Engineer: A lone histidine sits in a loop of free methionine-R-sulfoxide reductase, within the site that our antibody Fv is modelled to cover.

The target sequence is: MPNFKLINTQLAALLENETNLIANLANASALLNDSVDQLNWTGFYLYDPKENELVLGPFQGHPACMHIAMNKGVCGQSAAQRQALAVDDVTKFPGYISCDAAARSELVIPLIKDQQLLGVLDLDAPVEKRFDAKLQAGIQSFVDELIKHLD

The starting heavy and light chains are: VH: QVQLQQSGPRLVRPSQTLSLTCAISGDSVSGSLVMWSWIRQSPSRGLEWLGRTFYYKYWYNDYAVSVKSRITVNPDTSRNQFTLQLNSVTPEDTALYYCARELIIIGAEVSTVLDYWGQGTLVTVSS VL: QSALTQPASVSGSPGQSITISCTGTSSDIRSGDFFNWYQQHPDKAPKVLLYEVSKRPSGVSSRFSGSKSGNTASLTISGLQAEDQADYHCSSLLNPRELVFGGGTKLTVL

Co-folded model of the target and the binder:
């Protein structure tokens, strides 16, 4: 189990004096990818209110879909519902959109600040059932810390 | 230009292991955004996708449910090839076997297309 | 067994247009899944005609077009020619990890 108390302290220090959204998300994705094993994709999709869709943001991993419609896939459904979604087996998730051919399980957590959807954090794992309740809570705490640093 | 050259025995006895090799030129077995698949064709079942191997930070395999317990697809990066092993064959495994490149296309979702095929190897399973 | 259903055969005369259907018959074939079409002449490996429903690779004639409505994909061949006589196979995803083919359609050019 990763030490999220330490990881979140590292995140806060890393982002302390930086206001650029892309830089902060790039480093956040790198830190999370380094700190949690058995991830093959770690990254962000940013909400575009003009097109009402998610657009690929900073990430670690193989190339992925650049645009995801709201309510489509795990990311689009998490964004539309404004709720974290954990998928133990992607082949059994209704409406799954594959943006990573190697994904076996997935966790998506919406980034919400001041009641505004900024985007989602998306994690893909090469094994089924990677994101148990304890890991989900840890990653949610990482998102909670990250959001304090985003505008 | 990508070319796939198949080799392997054309006659296999029941209960034995069917083994085929696909040599790749013009691409890499460990290349990005590609997967490497085996397909077979018989008059009674038409085209059947059997399984694949690919490299994405780790080596992965996916296998059709119908053969999952008997199939292995392995890459060989030093020879730039990949192999099919199908264990415990029966006469129902008699088919024309193809290897193919499965190109990954990233759009609204990931899709794939089998854009280069090997020449085919007719494998007969009989005593 | 196949989650994709094609007619066993279709025929047409030179210069005509014909359409070959491919219908998802399993709840595992999702509405909106992508469909590919492959042409196979006798004693040859299949060759991709269309991918992602309607996209043509370089070198494939604009006489070949594709469309989809719900779980049914259609391949249309306009200006039918003798060399179009072949078997046509559709394919799609059974799930994110598994490809499936239709049973194939034999096209005869009369």

Analyst: Every structure and outcome here is computed, so each verdict rests on a prediction and not on an assay. Residues are numbered sequentially along each chain, without an antibody numbering scheme. Each mutant is built on the template, meaning the best design so far.

Engineer: What happens with heavy F54S and light R30G together?

Analyst: Predicted binding is far weaker. In the template, heavy Phe54 in CDR-H2 rests against target Ala101 and Ala102, while light Arg30 in CDR-L1 hydrogen-bonds to the backbone of target Tyr96. Serine offers little nonpolar surface and glycine has no side chain to donate that bond, so either loss could matter. The mutant cannot be placed reliably on the target, and neither mutation is kept.

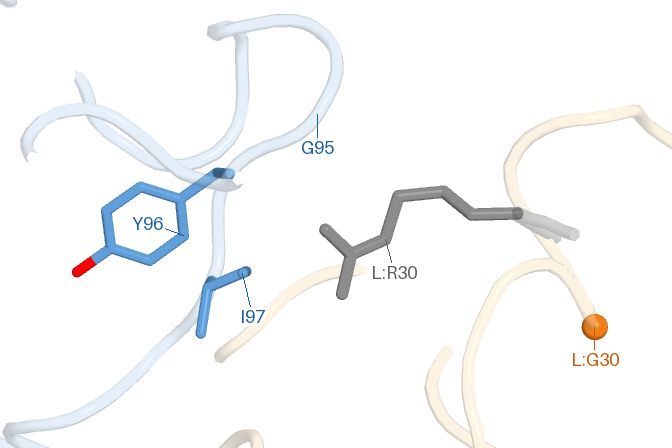
Light R30G is laid onto the template's pose near target Gly95, Tyr96 and Ile97, with the old side chain gray, the new residue orange and the target blue. Throughout, dashed lines are the polar contacts of just the one model drawn; the text follows the consensus of the predictions, so the two can differ.

Engineer: How about heavy I104T with heavy G107L?

Analyst: This pair also makes predicted binding much weaker. Both positions lie in CDR-H3, where Ile104 only grazes target Ala101 and Gly107 just reaches target Cys65. The mutant has no dependable pose, and such faint contacts explain little. The loop's shape may rely on isoleucine's nonpolar bulk or on glycine's backbone freedom.

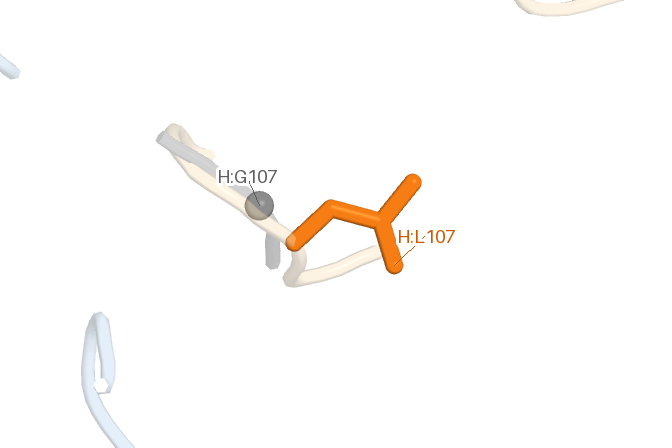
Heavy G107L is shown, with no target residue near enough to draw.

Engineer: And heavy Y60F combined with heavy G107Y?

Analyst: Again, predicted binding is far weaker. Heavy Tyr60 in CDR-H2 hydrogen-bonds to target Asn40 and lies against Ala102 and Pro126. Phenylalanine lacks its hydroxyl, while tyrosine at heavy 107 puts a large ring where there was no side chain. No trustworthy pose emerges. Both mutants that replace heavy Gly107 fare badly, but each carries a second mutation, so the glycine is only a suspect.

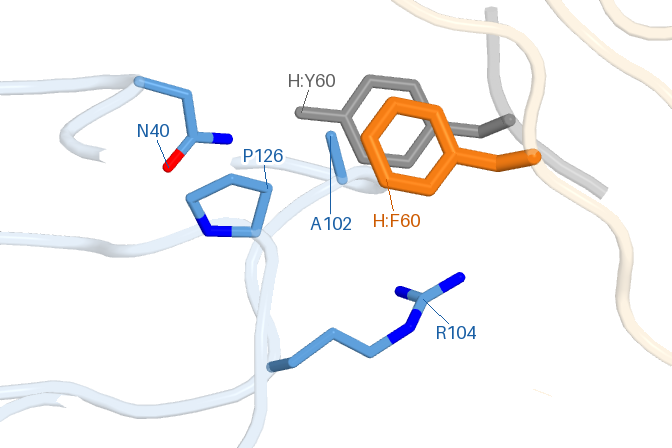
Heavy Y60F is shown with target Asn40, Ala102, Arg104 and Pro126.

Engineer: What does heavy E109L do alone?

Analyst: It gives weaker predicted binding, so the starting design remains the template. Heavy Glu109 in CDR-H3 leans on target Ile97. Leucine might seem a natural partner for isoleucine, yet the mutant's placement becomes uncertain. Perhaps glutamate suits this spot because its carbon stem can touch the target while its charged tip stays in water.

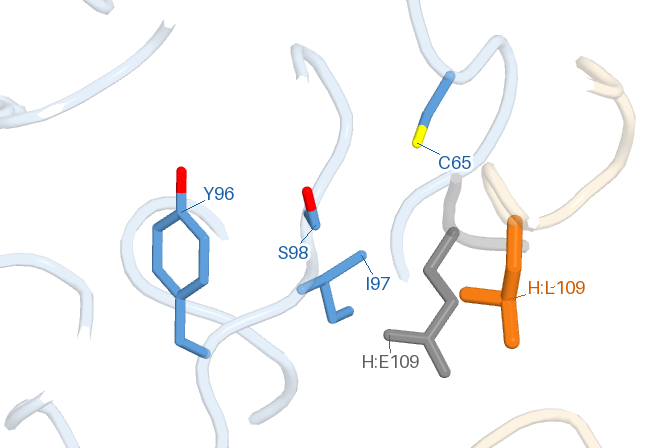
Heavy E109L appears beside target Cys65, Tyr96, Ile97 and Ser98.

Engineer: What about heavy Y56S?

Analyst: Predicted binding is stronger, and this mutant becomes the template. Heavy Tyr56 in CDR-H2 hydrogen-bonds to the backbone of target His62 and presses against His62, Asp100 and Ala102. Serine gives up that packing but still forms a hydrogen bond with His62. A plausible reading is that the ring crowds this part of the target, where a short polar side chain fits more easily.

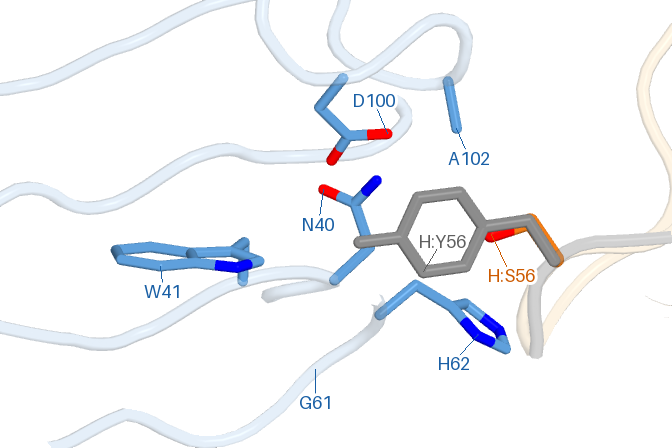
Heavy Y56S is shown among target Asn40, Trp41, Gly61, His62, Asp100 and Ala102.

Engineer: With heavy Ser56 in place, what comes of heavy I106V?

Analyst: Predicted binding is about the same, so the template stays. Heavy Ile106 in CDR-H3 touches target Pro63 and Ala64, whereas valine, one carbon smaller, keeps only Ala64. Either branched nonpolar residue seems adequate, and reaching the proline from here appears dispensable.

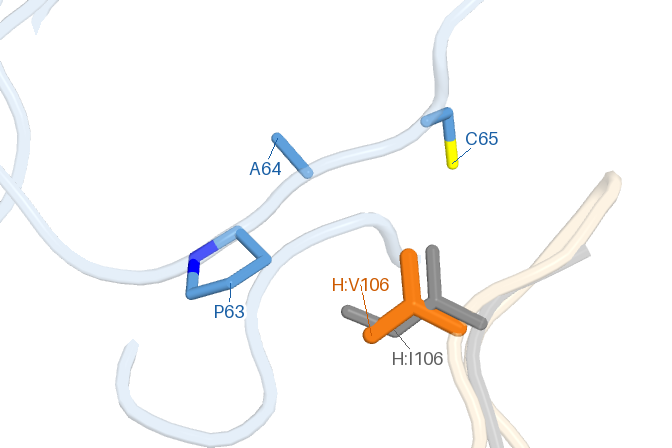
Heavy I106V is shown beside target Pro63, Ala64 and Cys65.

Engineer: How does light L93V fare?

Analyst: It leaves predicted binding essentially unchanged and is not kept. Neither leucine nor valine at this CDR-L3 position makes a consistent contact with the target. Elsewhere, heavy Tyr58 comes to rest against target Asn40, without evident benefit.

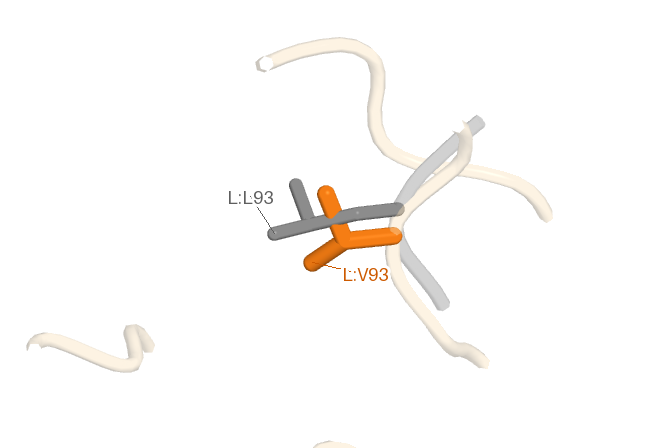
Light L93V is shown, with no target residue within drawing range.

Engineer: And light L99I?

Analyst: There is no real change in predicted binding, and the template stands. This CDR-L3 position has no lasting target contact before or after, and exchanging leucine for its isomer preserves both size and nonpolar character.

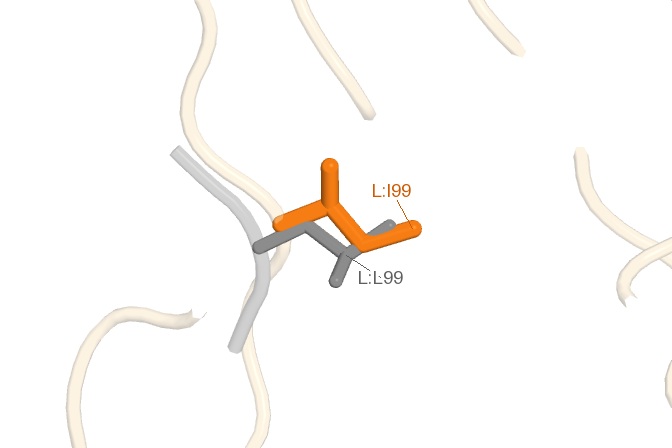
Light L99I appears with no target residue close enough to include.

Engineer: What is the effect of light R97Q?

Analyst: Predicted binding is weaker, so arginine stays. Light Arg97 in CDR-L3 lies against target Thr91 and Arg104 and forms a salt bridge with target Glu128. Glutamine retains only the Thr91 contact. It removes a positive charge close to target Arg104, but that relief apparently fails to repay the lost salt bridge and packing.

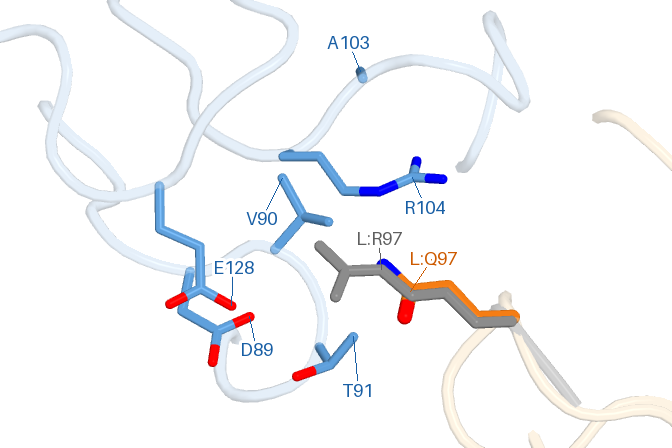
Light R97Q is shown with target Asp89, Val90, Thr91, Ala103, Arg104 and Glu128.

Engineer: Suppose light L93V and light L99I are made together.

Analyst: Predicted binding holds roughly level, as with each alone. Neither residue settles against the target, and a new contact between heavy Ile106 and target Cys65 brings no clear gain. The pair is not carried forward.

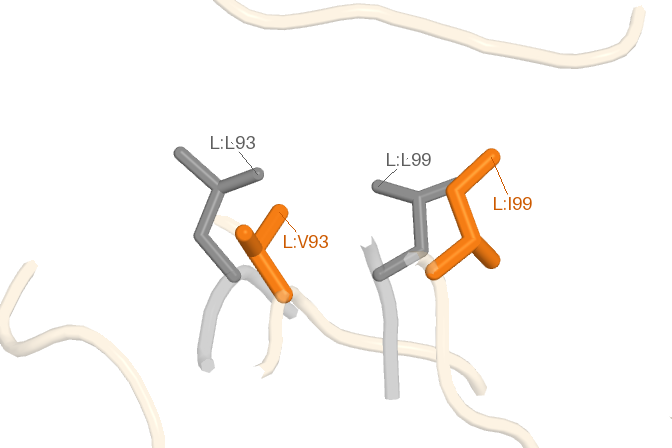
Light L93V and L99I are shown, with no target residue near enough to draw.

Engineer: What about heavy Y60V together with heavy I106V?

Analyst: Predicted binding is far stronger, and both join Y56S in the template. Heavy Tyr60 hydrogen-bonds to target Asn40 and contacts Ala102, Arg104 and Pro126, while valine merely brushes those last three. Heavy Val106 sits against target Ala64 and Cys65 instead of Pro63 and Ala64.

Contacts also shift along CDR-H2. Heavy Ser56 switches its hydrogen bond from target His62 to Asn40, the backbone of heavy Tyr55 bonds to target His62, and heavy Lys57 gains a bond to the backbone of target Asn33. Removing the ring may let the loop settle more closely. Since I106V alone makes little difference, Y60V is the likelier driver, although the two could depend on each other.

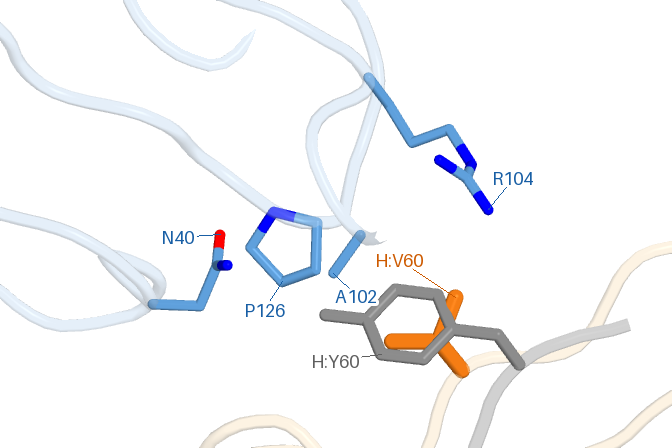
Heavy Y60V is shown with target Asn40, Ala102, Arg104 and Pro126.

Engineer: On that template, what does heavy Y55L do?

Analyst: The result is weaker predicted binding, and tyrosine is retained. The backbone hydrogen bond from heavy Tyr55 to target His62 disappears, leaving leucine only a glancing touch, and heavy Ser56 loses its bond to target Asn40. Leucine has the same backbone groups, so the aromatic side chain probably helps by holding CDR-H2 in shape.

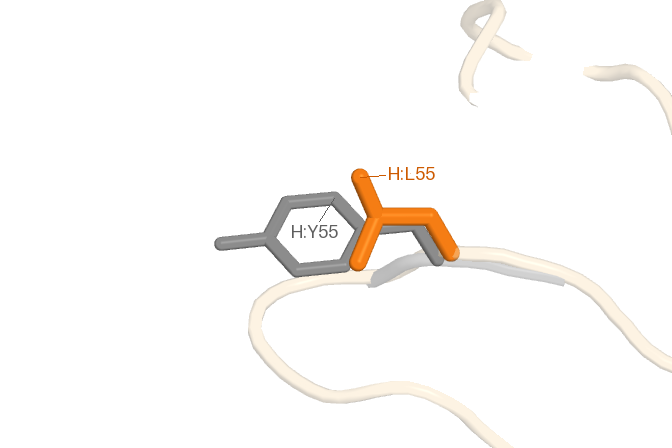
Heavy Y55L is shown, with no target residue close enough to appear.

Engineer: And heavy Y58H?

Analyst: Predicted binding becomes much weaker, so the template is unchanged. Heavy Tyr58 in CDR-H2 hydrogen-bonds to target Asp37 and the backbone of Gln38, and it lies against Gln38 and Pro126. Histidine keeps only Pro126. Heavy Ser56 also loses its bond to target Asn40, and heavy Lys57 loses both its bond to the target Asn33 backbone and its packing against Asn40. Tyrosine's longer reach and hydroxyl seem to anchor this whole stretch.

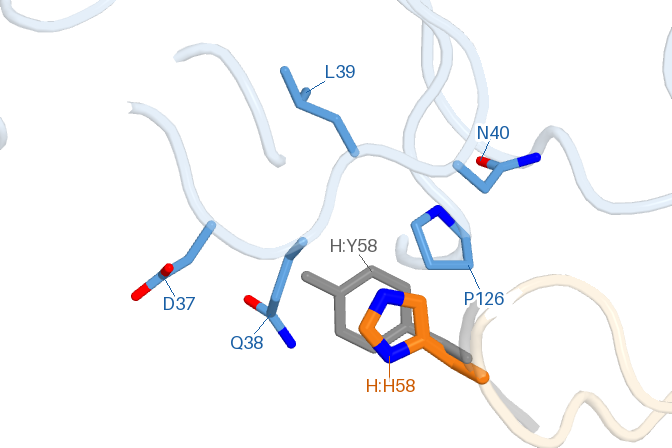
Heavy Y58H appears with target Asp37, Gln38, Leu39, Asn40 and Pro126.

Engineer: How do heavy F54D and heavy Y58T do together?

Analyst: They give far weaker predicted binding, and neither is adopted. Heavy Phe54 covers target Ala101 and Ala102, whereas aspartate scarcely reaches Ala102 and brings a charge to a nonpolar patch. Heavy Thr58, like histidine, keeps target Pro126 but loses Asp37 and Gln38. Both changes plausibly cost something, but their shares cannot be separated.

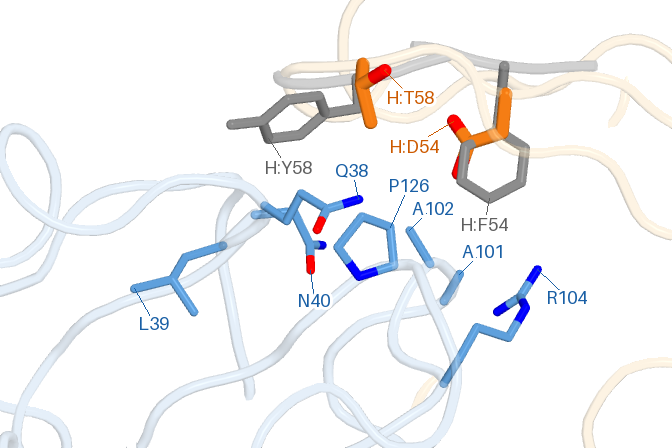
Heavy Y58T and F54D are shown with target Gln38, Leu39, Asn40, Ala101, Ala102, Arg104 and Pro126.

Engineer: Which design comes out best overall?

Analyst: The one carrying heavy Y56S, Y60V and I106V, with the light chain unchanged. Its predicted binding is far stronger than the starting design's, and its interface is modelled with confidence.

Its sequences are: VH: QVQLQQSGPRLVRPSQTLSLTCAISGDSVSGSLVMWSWIRQSPSRGLEWLGRTFYSKYWVNDYAVSVKSRITVNPDTSRNQFTLQLNSVTPEDTALYYCARELIIVGAEVSTVLDYWGQGTLVTVSS VL: QSALTQPASVSGSPGQSITISCTGTSSDIRSGDFFNWYQQHPDKAPKVLLYEVSKRPSGVSSRFSGSKSGNTASLTISGLQAEDQADYHCSSLLNPRELVFGGGTKLTVL

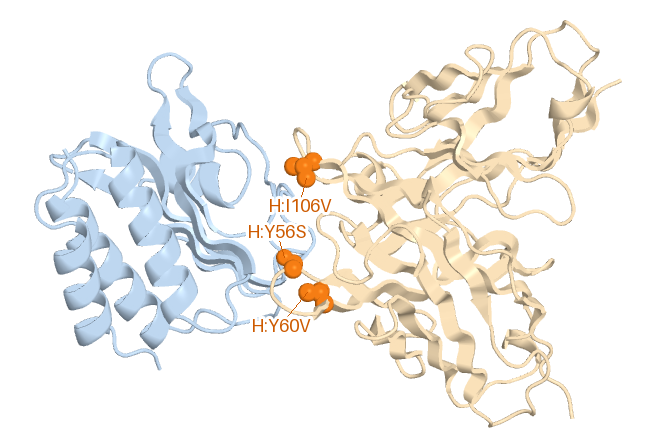
The whole final complex is shown with the target pale blue, the binder pale orange and the side chains that differ from the start as orange spheres.

Engineer: So what does this target want from a binder?

Analyst: The predictions favor an interface led by CDR-H2, with rings only in particular places. Heavy Tyr58 reaches target Asp37 and Gln38, heavy Tyr55 appears to support a backbone bond to target His62, and heavy Phe54 covers the two target alanines. Heavy Lys57 adds hydrogen bonds to target Asn33 and Leu39. Smaller residues are favored nearby: a polar serine at heavy 56, facing target Asn40, and a compact valine at heavy 60, at least alongside heavy Val106.

In CDR-H3, the favored design has a branched nonpolar residue at heavy 106 against target Ala64, heavy Glu109 beside target Ile97, and heavy Val110 pairing backbones with target Ser98. Heavy Asp62 forms a salt bridge with target Arg104. Arginine is preferred to glutamine at light 97, although its bridge to target Glu128 is not among the final contacts.

The predictions argue against shortening heavy Tyr58 or putting leucine at heavy 55 or 109. Replacing heavy Phe54 with a small polar residue or enlarging heavy Gly107 also looks risky, though that evidence comes only from paired mutations.